Client: Which surface of the target does this nanobody cover? The target is UPF0102 protein H0W16_04195, from Actinomycetota.

Its sequence is: MNHGERAAARHYRLRGYRIVGANVRAGGHELDLVVRRGRRLVFVEVKERARDGFGGAAGAVDREKRRRVRRAAASWMQANPESAELEIGFEVAAITDGRLERLAFDMLEE

The starting nanobody is: AVQLQASGGGFVQPGGSLRLSCAASGFTFNSPDMNWFRQAPGKEREFVSEILRRGGSTYYADSVKGRFTISRDNSKNTVYLQMNSLRAEDTATYYCAKDSGDVDAGGAYDYWGQGTQVTVSS

A model of the two together, with the target as the first chain:
Amino acid sequence: MNHGERAAARHYRLRGYRIVGANVRAGGHELDLVVRRGRRLVFVEVKERARDGFGGAAGAVDREKRRRVRRAAASWMQANPESAELEIGFEVAAITDGRLERLAFDMLEE
Amino acid sequence: AVQLQASGGGFVQPGGSLRLSCAASGFTFNSPDMNWFRQAPGKEREFVSEILRRGGSTYYADSVKGRFTISRDNSKNTVYLQMNSLRAEDTATYYCAKDSGDVDAGGAYDYWGQGTQVTVSS
């Protein structure tokens, strides 16, 4: 895992999540983090941005990237059938100037 | 300086309701994610609920799902926890906390306000 991914992993663990996957290939894509807290399973895309980058780290996860992540998550869940009973979430861990913000995919609609 | 003041606790019978408030000052309220935790005597502090700063996404511990509702009012710099159908096992000191987000300070940045006591007993 790179520096941003390690920081995101710590952030989720401190909020009671367990890391159940990191840098996992599924459906032809790499999933950055897969985390679980109780019945909640979250697929996390980690992005760091330049301080002055247009659109920020959150803007770097566009509609096409979100579709690929959802497809990869579906493939991961097929390989991990216990996940069928879990509540599924998708988040971006957006790191800008050393500060991490969690955003649900729904907040990233253009 | 960051200030978090939790309030609204008290004594309530099983099945009752309480609304907790957490008033914040010293930061832009819409910047941090906000969390509720609780700690019963002799137990470790446990996650209760969180609300993300943008979009208002909310999450709950399995033990309180369907009974508790977190919300925020940015005009008042306040986050709320509406607790319905209270049970004896909900007895605890409830704390609100903010997420600083700073990746370089080594981990747990949550600023914890003073707690408010919730006691559920017949």
């Amino acid at each position: 895992m790179n520096h941003g991914e390690r920081a995101a992993a710590r952030h989720y663990r401190l909020r009671g999540y367990r890391i159940v996957g990191a840098n996992v290939r599924a459906g032809g894509h790499e999933l950055d983090l897969v985390v679980r807290r109780g019945r909640r399973l979250v697929f996390v895309e980690v992005k760091e941005r330049a301080r002055d980058g247009f659109g920020g780290a959150a803007g770097a996860v566009d509609r096409e990237k979100r579709r690929r992540v959802r497809r990869a998550a579906a493939s991961w869940m097929q390989a991990n059938p216990e996940s069928a009973e879990l509540e599924i979430g998708f988040e971006v861990a957006a790191i800008t100037d050393g500060r991490l913000e969690r955003l649900a995919f729904d907040m990233l609609e253009e | 300086a960051v200030q978090l003041q939790a309030s609204g606790g008290g004594f309530v019978q099983p099945g009752g309701s309480l609304r907790l408030s957490c008033a914040a000052s010293g930061f832009t309220f819409n910047s941090p994610d906000m969390n509720w935790f609780r700690q019963a005597p002799g137990k470790e502090r446990e996650f209760v609920s969180e609300i993300l700063r943008r979009g208002g996404s909310t999450y709950y511990a399995d033990s309180v799902k369907g009974r508790f509702t977190i919300s925020r009012d940015n005009s008042k710099n306040t986050v709320y926890l509406q607790m319905n159908s209270l049970r004896a096992e909900d007895t605890a000191t409830y704390y609100c906390a903010k997420d600083s987000g700073d990746v370089d300070a080594g981990g747990a940045y949550d600023y914890w306000g003073q707690g408010t006591q919730v006691t559920v007993s017949s």

Consultant: It covers an arginine-rich face made of a helix bearing R10, H11 and R15, a strand and loop from R37 to R40, and strands bearing E91 and R99 to A104. Both chains are numbered sequentially, without an antibody scheme. However plausible they seem, the structures and binding effects are all computed, not measured.

Client: Taking that nanobody as the parent sequence, tell me if L52Y compromises predicted binding.

Consultant: No, predicted binding is intact, at about the same level. In CDR2, the binder's L52 rests against target R102. Tyrosine keeps that contact, reaches target E91 and hydrogen bonds to both, while binder R53 loses its packing against target E101. The added bonds bring no net gain, so leucine stays.

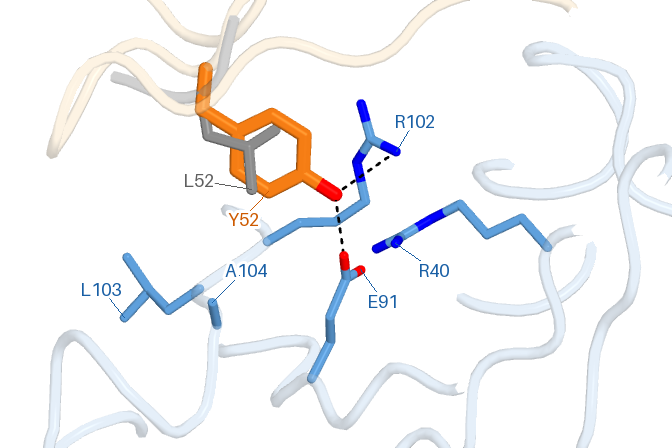
L52Y is shown with the old side chain in gray, the new one in orange and target residues, including E91 and R102, in blue. Dashes in these pictures mark polar contacts in a single prediction; only those that persist from model to model count as bonds in the text.

Client: If L52Q were adopted, would it be worth keeping?

Consultant: No, modelled binding declines sharply with it. The mutant has no reliable pose, so glutamine's contacts are unknown. My inference is that a flexible, polar amide poorly replaces leucine's hydrophobic surface against target R102.

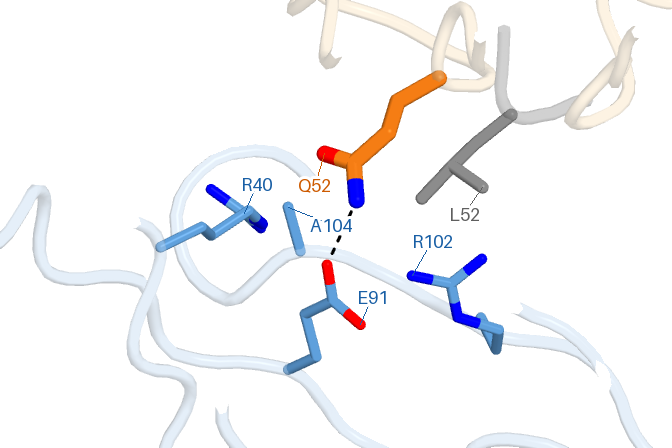
L52Q is shown with target R40, E91, R102 and A104.

Client: Is predicted binding better after L52W, or not?

Consultant: Not better; it is predicted to be essentially unchanged. Tryptophan extends leucine's contact with target R102 to E91, L103 and A104. Binder D33 gains salt bridges to target R15 and R102, while binder R53 again loses its packing. A broader footprint need not be a better one, and the parent sequence stands.

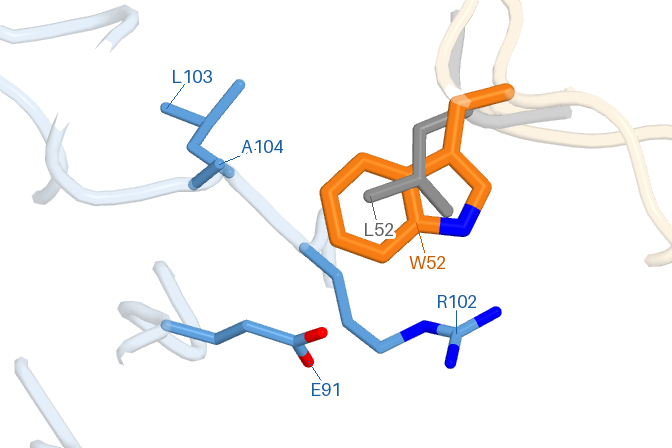
L52W appears beside target E91, R102, L103 and A104.

Client: Can the D99K mutant be expected to out-bind the parent sequence?

Consultant: No, it falls short in the prediction. The binder's D99, in CDR3, hydrogen bonds to target H11 and forms a salt bridge with target R15. With lysine, the complex cannot be placed confidently. Reversing the charge probably turns attraction to that arginine into repulsion.

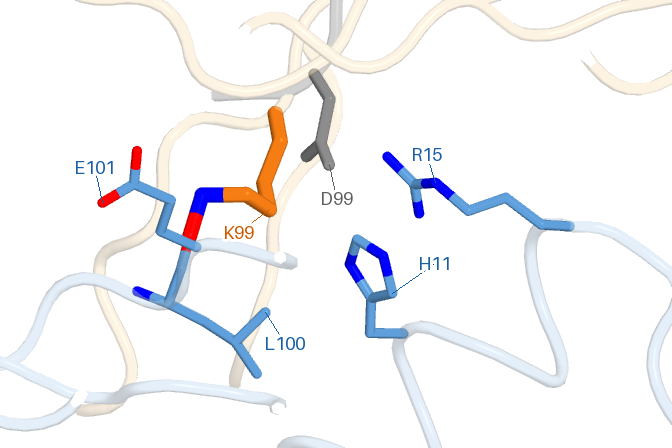
D99K is drawn with target H11, R15, L100 and E101.

Client: Tell me if V103S compromises binding in the model.

Consultant: No, modelled binding holds about level. The binder's V103, in CDR3, nestles against target A7, I95 and G98, with a backbone hydrogen bond to G98. Serine keeps that bond and the I95 contact, trading the other packing for a further hydrogen bond to G98. The exchange may roughly balance, and valine stays.

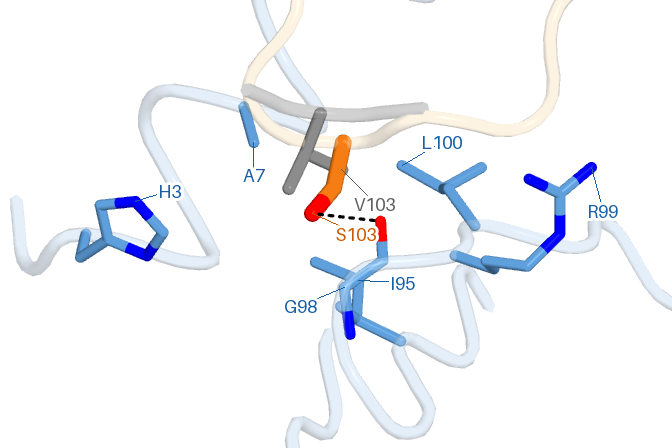
V103S is shown among target residues including A7, I95 and G98.

Client: Would R54N+V103N be worth keeping for binding purposes?

Consultant: No, predicted binding declines with the pair. The binder's R54, in CDR2, normally pairs with target E101 and lies against L103, while its V103 meets the patch around target I95. The mutant's pose is too uncertain to read. Losing the salt bridge may matter, but neither edit can be blamed alone.

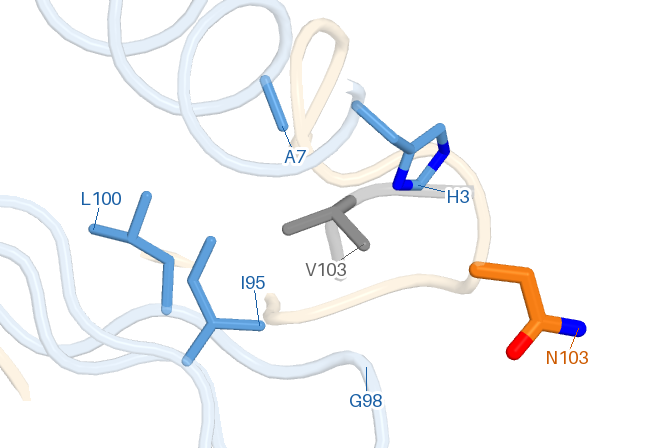
V103N, with the mutant laid onto the parent sequence's pose, is shown near target A7, I95 and G98.

Client: Is computed binding better after R54H+S100W, or not?

Consultant: Not better; it computes as about the same. Histidine swaps arginine's salt bridge to target E101 for a hydrogen bond and still lies against E101 and L103. In CDR3, binder S100 had a backbone hydrogen bond to target R99, whereas tryptophan only grazes R99 and L100. Histidine may cover much of arginine's role, but neither edit is carried forward.

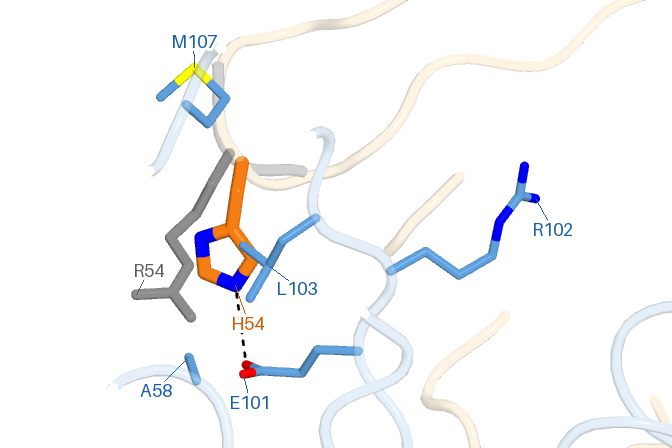
R54H appears with target residues including E101, R102 and L103.

Client: Can R53W+S100P out-bind the parent sequence in the predictions?

Consultant: No, the prediction is a tie. The binder's R53, in CDR2, forms a salt bridge with target E101, which tryptophan merely brushes. Proline preserves serine's backbone bond to target R99, and binder D104 gains a hydrogen bond to target H3. That salt bridge seems dispensable, at least in this combination. The parent sequence is unchanged.

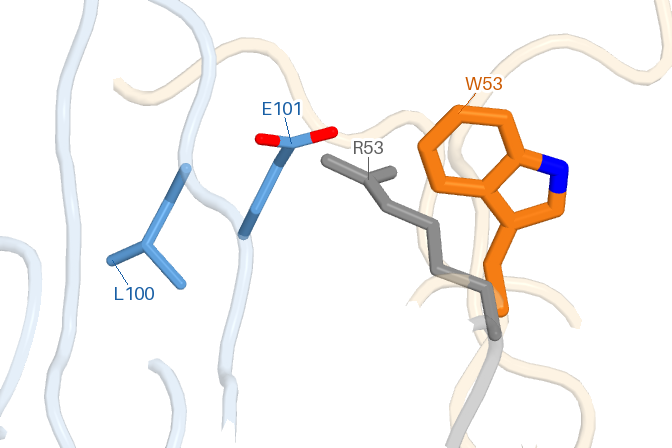
R53W is drawn beside target L100 and E101.

Client: Tell me if D110F is expected to compromise binding.

Consultant: It isn't; it strengthens predicted binding and joins the parent sequence. Neither aspartate nor phenylalanine at this CDR3 position holds a steady target contact in this comparison. Elsewhere, binder F47 gains packing against target R15, and binder E50 gains a salt bridge to R15 while losing one to target R37. The benefit may be indirect, through a better arrangement around R15.

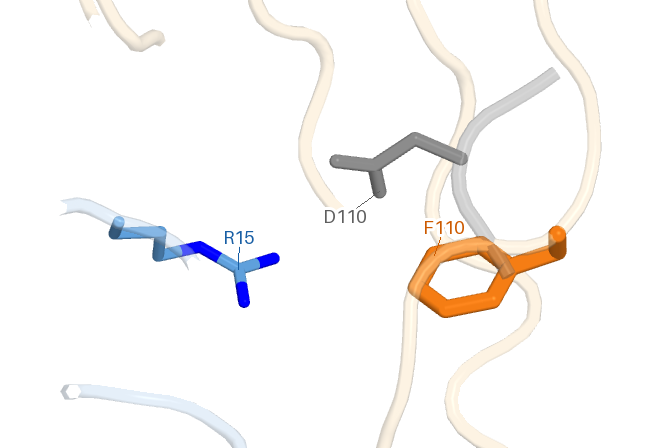
D110F is shown with target R15.

Client: If A108P were added, would it be worth keeping?

Consultant: Yes, predicted binding improves greatly, and it is carried forward alongside D110F. The binder's A108, in CDR3, only skims target R10 and L14. Proline sits against target H11, and the backbone of binder G107 gains a hydrogen bond to target R10. Proline's ring restricts the backbone, so it plausibly holds the loop in a shape that suits the helix.

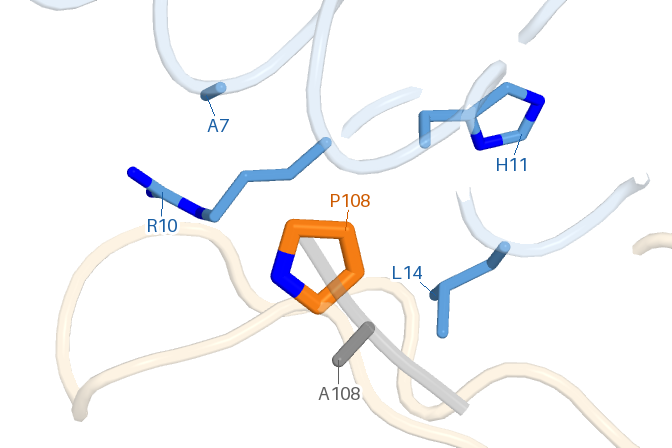
A108P appears with target A7, R10, H11 and L14.

Client: Is modelled binding better after S31N+G101D, or not?

Consultant: Better in the model, yes, and both edits enter the parent sequence. Binder position 31, in CDR1, has no stable target contact before or after. In CDR3, aspartate keeps glycine's backbone hydrogen bond with target L100 and adds a salt bridge to target R99. Binder D104 also bonds to target H3, while binder R53 trades its salt bridge with target E101 for packing. The new charge pair is a plausible contributor, though this mutant cannot separate the edits.

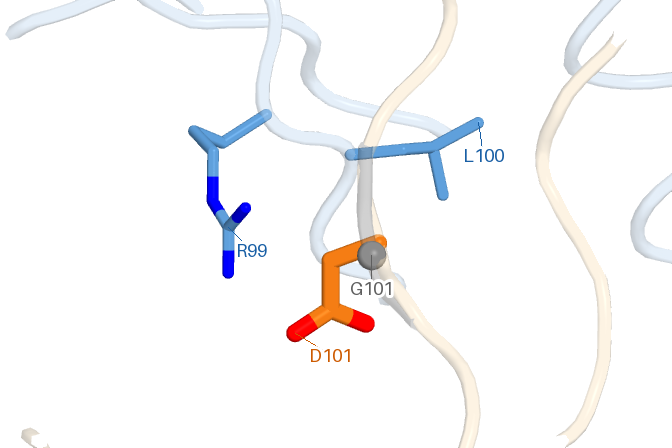
G101D is drawn with target R99 and L100.

Client: Can the L52F mutant out-bind this parent sequence, as computed?

Consultant: No, its computed binding falls far short. Leucine touches target R102, while phenylalanine spreads over E91, L103 and A104 too. Binder F47 loses target R15, and binder D104 loses target H3. The local contacts don't explain the drop, since tryptophan touches the same residues and ties in the starting sequence. The updated interface may be less able to accommodate a ring here.

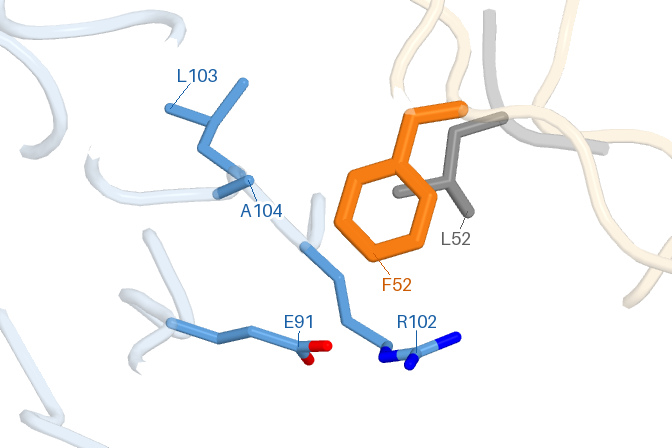
L52F is shown beside target E91, R102, L103 and A104.

Client: Tell me if G106A compromises predicted binding.

Consultant: Yes, binding is predicted to suffer. The backbone of binder G106, in CDR3, hydrogen bonds to target R10, whereas alanine has no lasting target contact. Glycine can adopt backbone angles that other residues find costly, and the loop may need that freedom to reach the arginine.

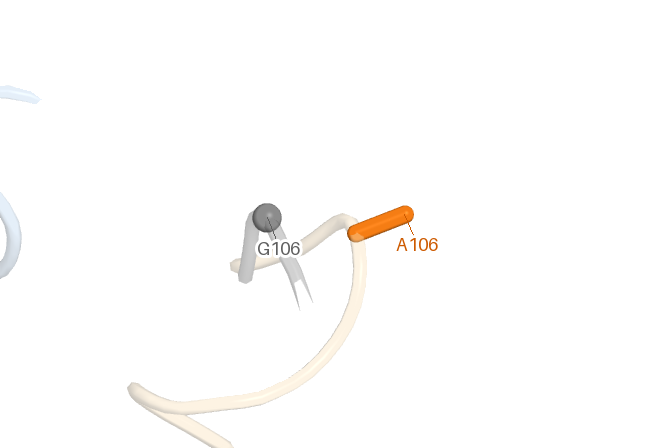
G106A is shown with no target residue close enough to be drawn.

Client: If D101T were adopted, would it be worth keeping?

Consultant: No, expected binding declines. Threonine retains the backbone bond with target L100 but loses aspartate's salt bridge to target R99, and binder S100 loses its bond to R99 as well. Binder K98 no longer sits close to that like-charged arginine, but the relief apparently doesn't compensate. This supports a role for the negative charge at binder position 101.

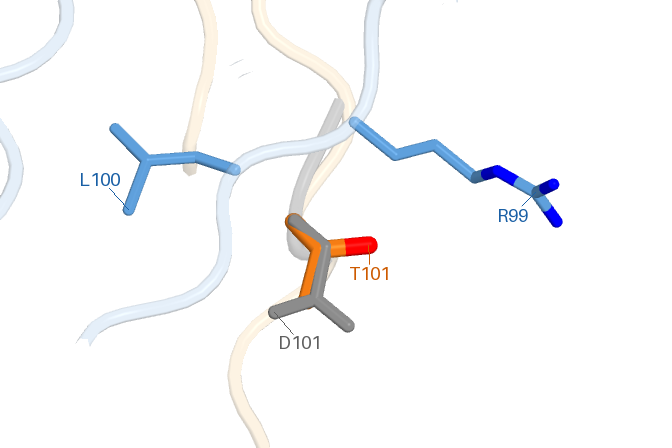
D101T appears beside target R99 and L100.

Client: Is predicted binding better after D33Y, or not?

Consultant: Not. It's predicted to be much worse. The binder's D33, in CDR1, has no persistent target contact in the parent sequence. Tyrosine presses against target H11 and R102, while binder D104 loses its bond to target H3. The new packing doesn't explain the loss. Possibly the ring crowds the interface, or the aspartate's charge helps near the target's arginines even without a fixed partner.

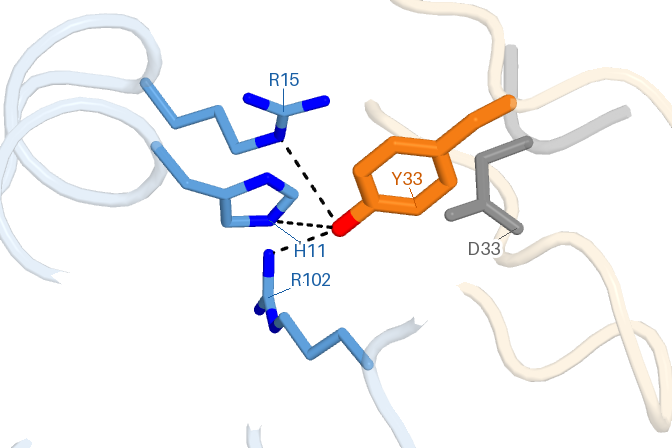
D33Y is drawn with target H11, R15 and R102.

Client: Can R54S+G106N be expected to out-bind the parent sequence?

Consultant: No, it is predicted to fall short. Serine gives up arginine's salt bridge to target E101 and its packing against L103. Asparagine scarcely reaches target R10, to which glycine's backbone was bonded. Either loss could contribute, and the result with G106A suggests that replacing glycine carries a cost of its own.

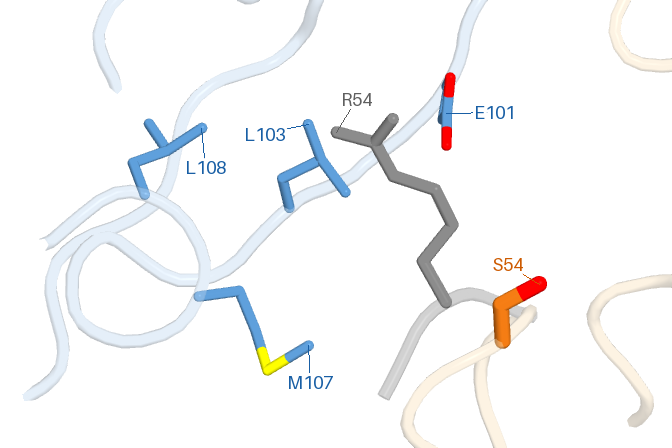
R54S is shown with target E101, L103, M107 and L108.

Client: Which design comes out best overall?

Consultant: The one carrying S31N+G101D+A108P+D110F. Its predicted binding is far better than the starting nanobody's, and its modelled interface is confident. In that complex, binder P108 lies against target A7, R10 and H11, and binder F110 now rests on target L14 and R15.

Its sequence is: AVQLQASGGGFVQPGGSLRLSCAASGFTFNNPDMNWFRQAPGKEREFVSEILRRGGSTYYADSVKGRFTISRDNSKNTVYLQMNSLRAEDTATYYCAKDSDDVDAGGPYFYWGQGTQVTVSS

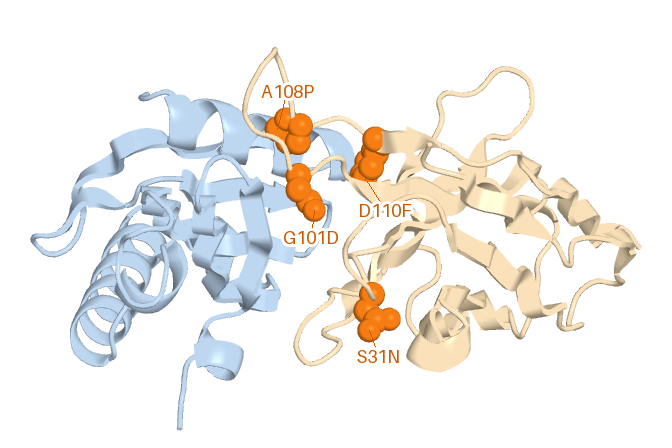
The whole final complex shows the target in pale blue and the binder in pale orange, with side chains that differ from the start as orange spheres.

Client: So what does this target want from a binder?

Consultant: The predictions favor acidic side chains facing its arginines: binder D99 at target R15, binder D101 at target R99, and binder E50 between target R15 and R102. Along the target's helix, they favor a CDR3 with flexible glycine at 106, rigid proline at 108 and phenylalanine rather than aspartate at 110. Backbone bonds from binder 101 and 103 tie that loop to target L100 and G98. In CDR2, they favor leucine at 52 and, more tentatively, a residue at 54 that reaches both target E101 and L103.

Binder positions 53, 100 and 103 tolerate some change without predicted gain. The predictions argue against lysine at 99, tyrosine at 33, removing the charge at 101 or replacing glycine at 106. At 52, glutamine fares badly and aromatic rings at best tie, even though they touch more of the target.